# A nanobody on the helical face of a DUF2262 protein

The nanobody covers a mostly helical patch, bordered by strands and loops, on a DUF2262 domain-containing protein from Brachyspira hampsonii. All structures and outcomes here are computed rather than measured, so every effect on binding is a prediction.

Target: MNIKKTVTDFLIDKQCLELAQEWVITNEQIDENTYKNQSGELITIPIKEEDFFNAIYIDTILIDFDEDETRPDTTLHILFEPDYFKHHSLIIYIDGERNIEYGDIAG

Starting nanobody: EVQLVESGGGTVQPGGSLRLSCEVSGTIVSSNPMGWDRQAPGKQRELVATIFSKGFKAYADSVKGRFAISRDKDKNTVYLEMNNLKPEDTAVYYCDVRTFDSSTGYYKRSWGQGTQVTVSS

This is the structural model for those sequences.
Amino acid sequence: MNIKKTVTDFLIDKQCLELAQEWVITNEQIDENTYKNQSGELITIPIKEEDFFNAIYIDTILIDFDEDETRPDTTLHILFEPDYFKHHSLIIYIDGERNIEYGDIAG
Amino acid sequence: EVQLVESGGGTVQPGGSLRLSCEVSGTIVSSNPMGWDRQAPGKQRELVATIFSKGFKAYADSVKGRFAISRDKDKNTVYLEMNNLKPEDTAVYYCDVRTFDSSTGYYKRSWGQGTQVTVSS
Repeated sequence: MNIKKTVTDFLIDKQCLELAQEWVITNEQIDENTYKNQSGELITIPIKEEDFFNAIYIDTILIDFDEDETRPDTTLHILFEPDYFKHHSLIIYIDGERNIEYGDIAG
Repeated sequence: EVQLVESGGGTVQPGGSLRLSCEVSGTIVSSNPMGWDRQAPGKQRELVATIFSKGFKAYADSVKGRFAISRDKDKNTVYLEMNNLKPEDTAVYYCDVRTFDSSTGYYKRSWGQGTQVTVSS
């Protein structure tokens, strides 16, 4: 499994760029289209697609083998730099059937 | 034209509870981020709760665990359950919506006239 491609494909399929923009606008507004996140970084709306995908990094990979499964369950914790989600991570669940679930936003 | 009408405010004693309602017309509550702001006399407006288009929720630290935002898509209404109210929660509460204007690249905020919440002994 190519984890980077899997994450990228999931984020596109679930329109996570649009979600990131909704989260960004809950930060301190500097001008008409610019917001300051909790770390002091400036983010301009709309977020360019290239910038969004270049900001991704995988913080945690959890792999769980069920005794009756041939493929493990995997949990990915996704973060961004600059931070779009106010210190929250996106959580992607991949079950043993390779079904990908939009799991949660945790922080 | 987006219109928001807040209701449910009132006077309660410390530790009390209130449920605010926001009836929305001119846009769909599940298609946009919806929020509750508050403004106490002499203070800046403060965002206290947000429900995002996909249903995720976020709260200001001062209200986490005490306030709960929700929505009813069929009634096009947003709610704020406020529990364990404190004197510092006294403010006018505004329901807001943020709609993206693709022609300018800006979000446009719309809000109602507000509903007063007073927490006093």

Numbering runs sequentially along each chain, without an antibody scheme. Substitutions are always in the nanobody, and each step is compared with the template, the best design so far.

## The central helix and its neighbors

What happens when F100T and Y107M are made together in CDR3? F100 has no steady contact, while Y107 rests on target I25 and I45. Predicted binding is much weaker, and no reliable pose emerges. Flexible methionine may cover these isoleucines less well than a ring, though either substitution could be responsible.

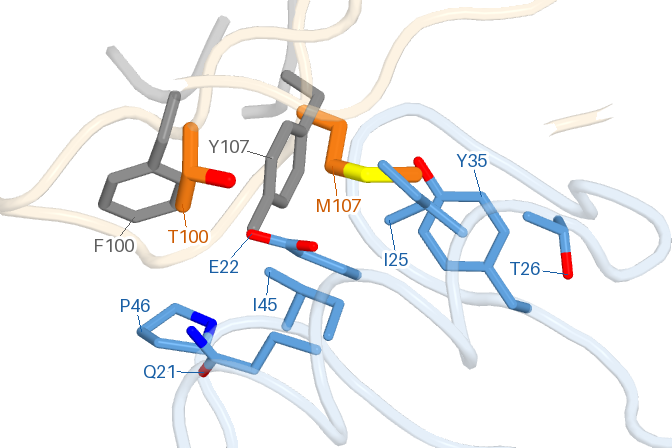
Y107M and F100T overlaid on the template's pose near target I25 and I45, with old side chains gray, new ones orange and target residues blue. Here and below, any dashes link polar atoms that lie close in one sampled model; the description keeps to bonds found in a majority of the models.

What does S53T do in CDR2? S53 makes side-chain and backbone hydrogen bonds to target E22. The score is essentially unchanged. Threonine preserves the hydroxyl and the bonds and adds some packing against E22, but the template keeps serine.

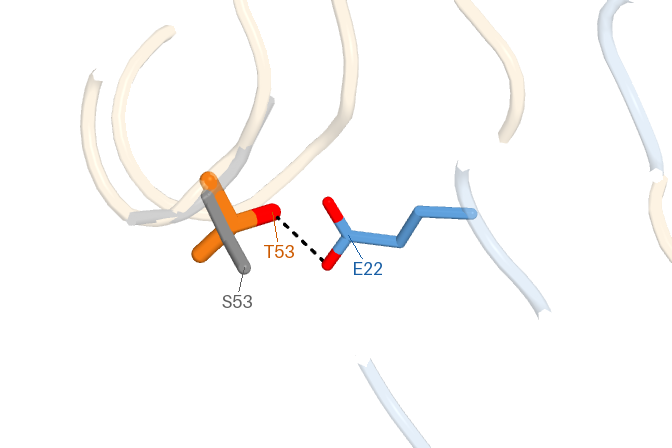
S53T beside target E22.

How does K54I fare with Y107V? K54 lies against target L19, and Y107 against target I25 and I45. The pair is far inferior by the score, with no dependable placement. Both replacements are shorter and branched, so they may not reach those surfaces.

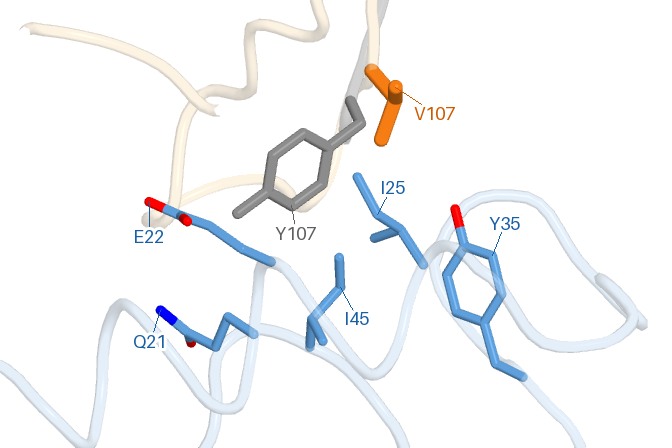
Y107V near target I25 and I45.

What follows from F52Q and F56R? F52 covers target E22, W23 and T26, while F56 meets target L19, Y102, D104 and I105. The change is computed to be highly unfavorable, and the pose becomes uncertain. Replacing both rings with polar groups probably removes much of CDR2's hydrophobic contact.

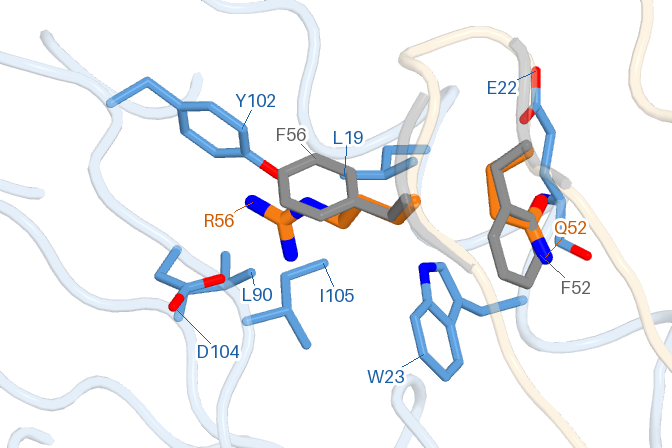
F52Q and F56R overlaid on the template's pose near target L19, W23 and Y102.

## The isoleucine patch and the strand edge

What is the effect of G105Y with Y107R? Binder G105 grazes target I45 and P46, and Y107 sits on target I25 and I45. Predicted binding is far weaker, with no convincing pose. A ring may crowd the glycine's site, and a charge may suit the isoleucines poorly.

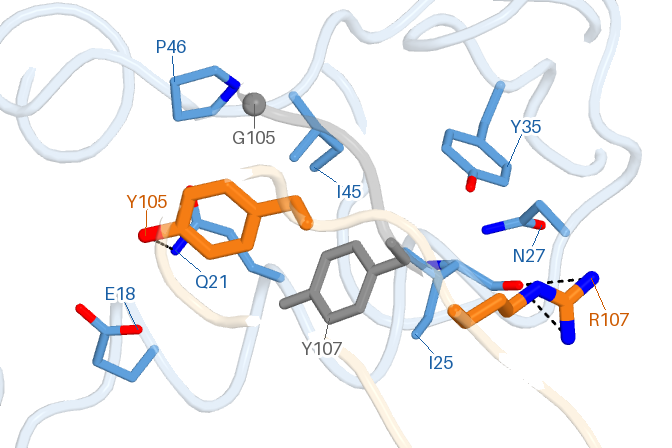
G105Y and Y107R near target I25, I45 and P46.

And F56M with G105W? F56 spans target L19 and the strand residues Y102, D104 and I105, while binder G105 brushes target I45 and P46. By the score, this variant is greatly inferior, and its placement is unresolved. Bulk at the glycine is again a suspect, although it is not tested alone.

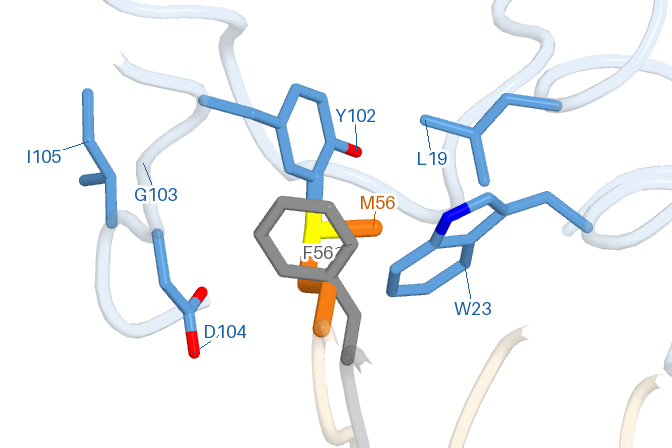
F56M near target L19, Y102 and I105.

What comes of Y106T and Y107F? Y106 leans on target E32 and N33, and Y107 on target I25 and I45. The result is computed to be strongly unfavorable, leaving no trustworthy pose. Phenylalanine lacks only tyrosine's hydroxyl, and the original contacts do not explain so large a loss.

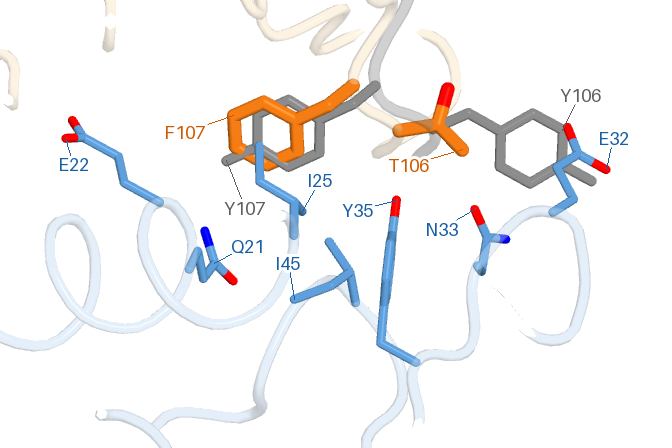
Y106T and Y107F near target I25, N33 and I45.

How does F56Y do alone? F56 touches target L19, Y102, D104 and I105. Predicted binding stays about level, and the template stands. Tyrosine retains target L19 and I105, while Y107 loses target I45, suggesting that some peripheral packing is dispensable.

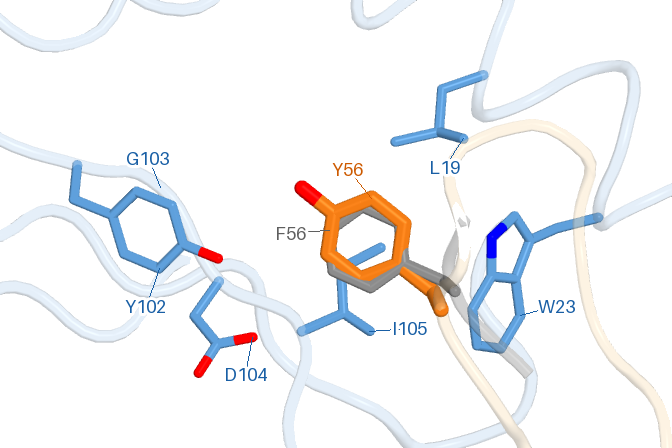
F56Y near target L19, Y102 and I105.

## E22 and the surrounding CDR contacts

What about S53Q, G105T and Y107F together? S53 hydrogen-bonds to target E22, G105 skims target I45 and P46, and Y107 covers target I25 and I45. Predicted binding is much weaker, and the nanobody finds no clear position. Glutamine may be too long for the E22 bonds, though Y107F also appears in an earlier large loss.

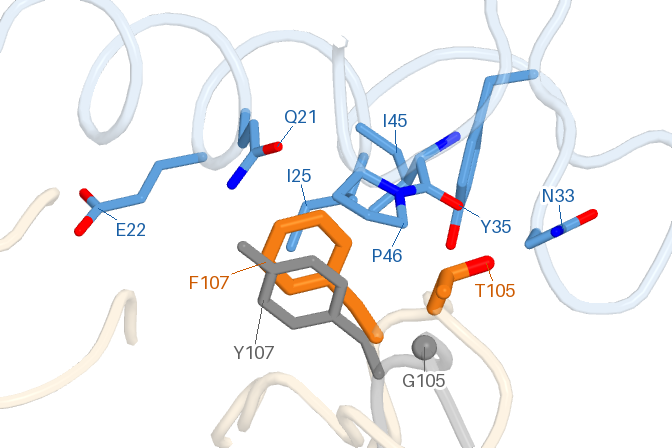
G105T and Y107F overlaid on the template's pose near target I25, I45 and P46.

How does F100K combine with Y106T? F100 has no lasting partner, and Y106 contacts target E32 and N33. The pair is superior by the score and becomes the template. K100 forms a salt bridge with target E18, T106 lightly touches target N33 and I45, and Y107 gains target Q21. The charge pairing plausibly helps, though neither substitution is isolated. Y106T is evidently tolerable here, which casts more suspicion on Y107F.

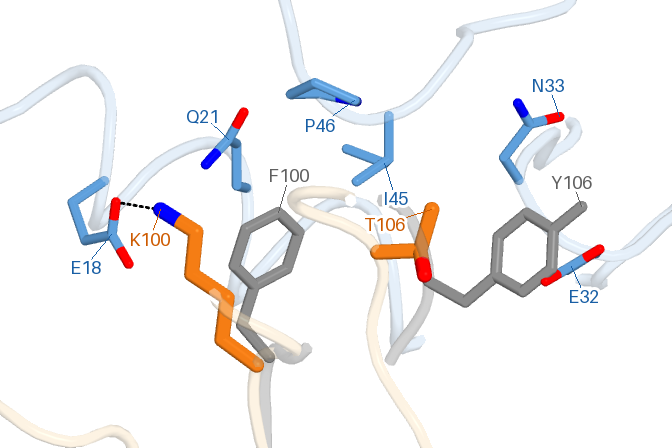
F100K and Y106T near target E18, N33 and I45.

What do S53T and T99I do on this template? S53 bonds to target E22, while T99 makes no steady contact. The computed effect is roughly neutral, so neither is kept. T53 again adds packing on E22, I99 finds no partner, and Y107 loses target Q21.

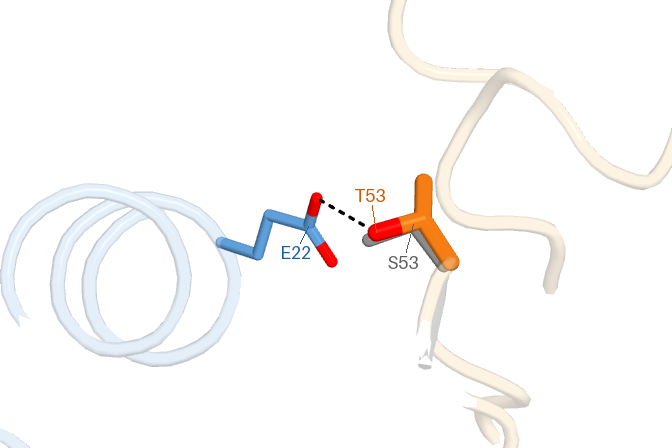
S53T next to target E22.

What results from P33R, S53K and F56N? P33, in CDR1, packs against target E22, S53 bonds to it, and F56 now touches target D104 and I105. The trio is computed to be very unfavorable, with no credible pose. Positive charges might complement a glutamate, but these long side chains may not fit where compact ones sat.

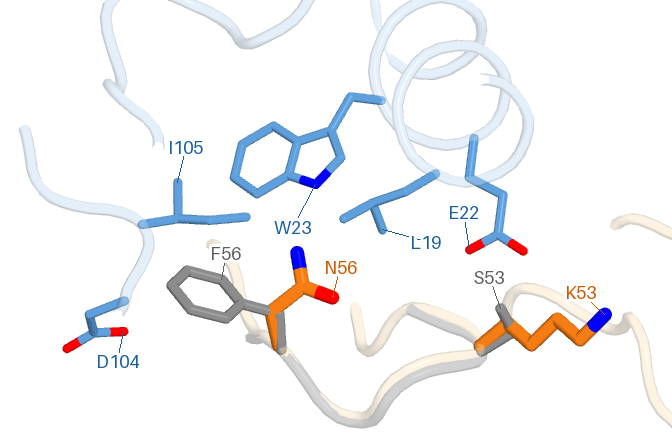
S53K and F56N overlaid on the template's pose near target E22, D104 and I105.

How do S53T, K57T and R98Y fare together? S53 bonds to target E22, K57 has no regular contact, and R98 lies across target I25 and T26. Predicted binding is stronger, and all three enter the template. T53 keeps the bonds and adds packing, T57 stays free, and Y98 covers the same residues as arginine. Since S53T was neutral earlier, a ring on this uncharged surface is a likely contributor, though K57T may also matter.

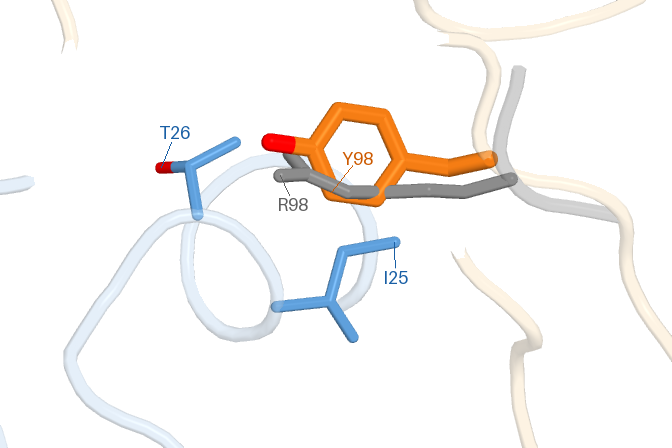
R98Y against target I25 and T26.

## W23 and the flanking aromatic sites

What does A58D do alone? A58 rests against target W23. The substitution is computed to be favorable and is carried forward. D58 still packs on W23, and F52 regains contact with target T26. Nearby target K86 and H88 may welcome a negative charge, but no salt bridge is seen.

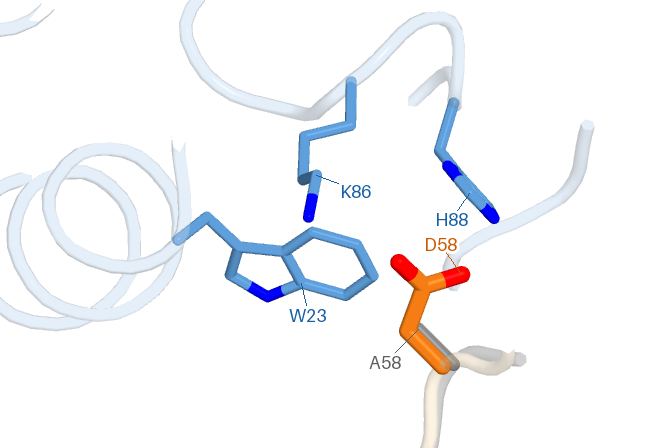
A58D near target W23, K86 and H88.

What happens with F56L and Y107W? F56 contacts target L19, Y102, D104 and I105, and Y107 contacts target I25 and I45. The score is much the same, and the template remains. L56 keeps only target Y102, W107 keeps only target I25, and F52 loses target T26. A large ring may suffice at binder position 107, at least on this template.

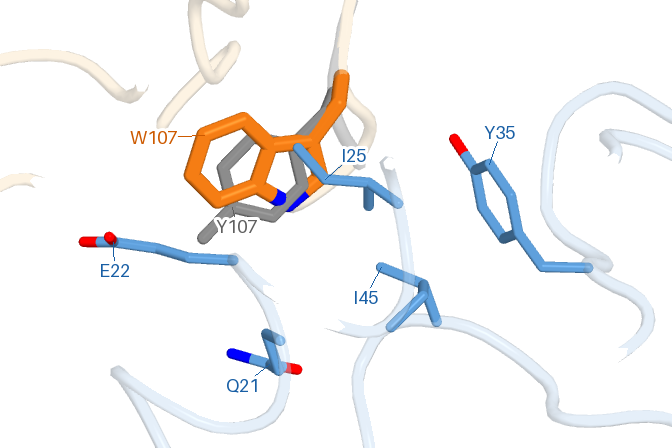
Y107W near target I25 and I45.

How does the charged substitution F56E compare? F56 lies over target L19, Y102, D104 and I105. Predicted binding hardly moves, and phenylalanine stays. E56 touches only target I105, so the ring's broad contact appears to contribute little here.

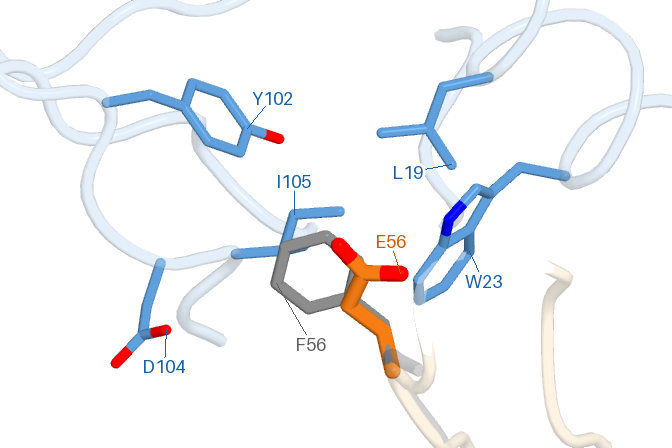
F56E near target L19, D104 and I105.

What is the outcome of F52L, D58R and R109P? F52 packs against target E22, W23 and T26, D58 meets target W23, and R109 has no stable contact. The variant is far inferior by the score, lacks a reliable pose and is dropped. Losing the ring, reversing a charge near target K86 or constraining the backbone with proline could each be responsible.

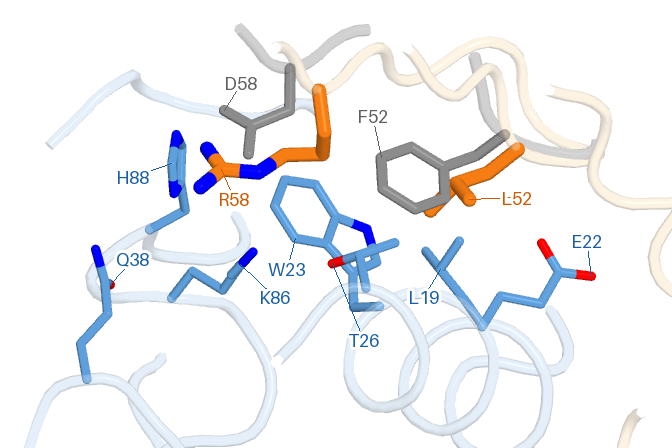
F52L and D58R near target W23, T26 and K86.

## The whole interface

The best design carries S53T, K57T, A58D, R98Y, F100K and Y106T. Its predicted binding is much stronger than that of the starting nanobody, and its modeled interface is moderately confident.

Final nanobody: EVQLVESGGGTVQPGGSLRLSCEVSGTIVSSNPMGWDRQAPGKQRELVATIFTKGFTDYADSVKGRFAISRDKDKNTVYLEMNNLKPEDTAVYYCDVYTKDSSTGTYKRSWGQGTQVTVSS

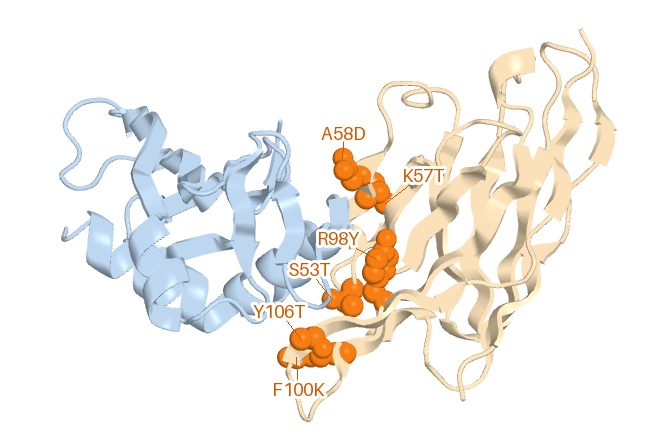
The final complex, with the target pale blue, the nanobody pale orange and side chains that differ from the start as orange spheres.

The predictions favor a binder centered on target E22, W23, I25 and T26. Around E22, they favor compact P33 and a small hydroxyl side chain, serine or threonine, at binder position 53. They also favor F52 across the helix, aspartate at 58 beside target W23, tyrosine at 98 over target I25 and T26, and tyrosine or perhaps tryptophan at 107.

Binder L47 and K54 add packing on target T26 and L19, respectively. Lysine at 100 arrives with a gain, although its bridge to target E18 is not among the final contacts. Position 56 is permissive, accepting tyrosine, glutamate and, alongside Y107W, leucine.

The predictions argue against long side chains at binder position 53, replacing G105 or F52, and smaller or charged residues at 107, including even phenylalanine. Each of these warnings comes from combined substitutions, so the blame on any single one remains an inference.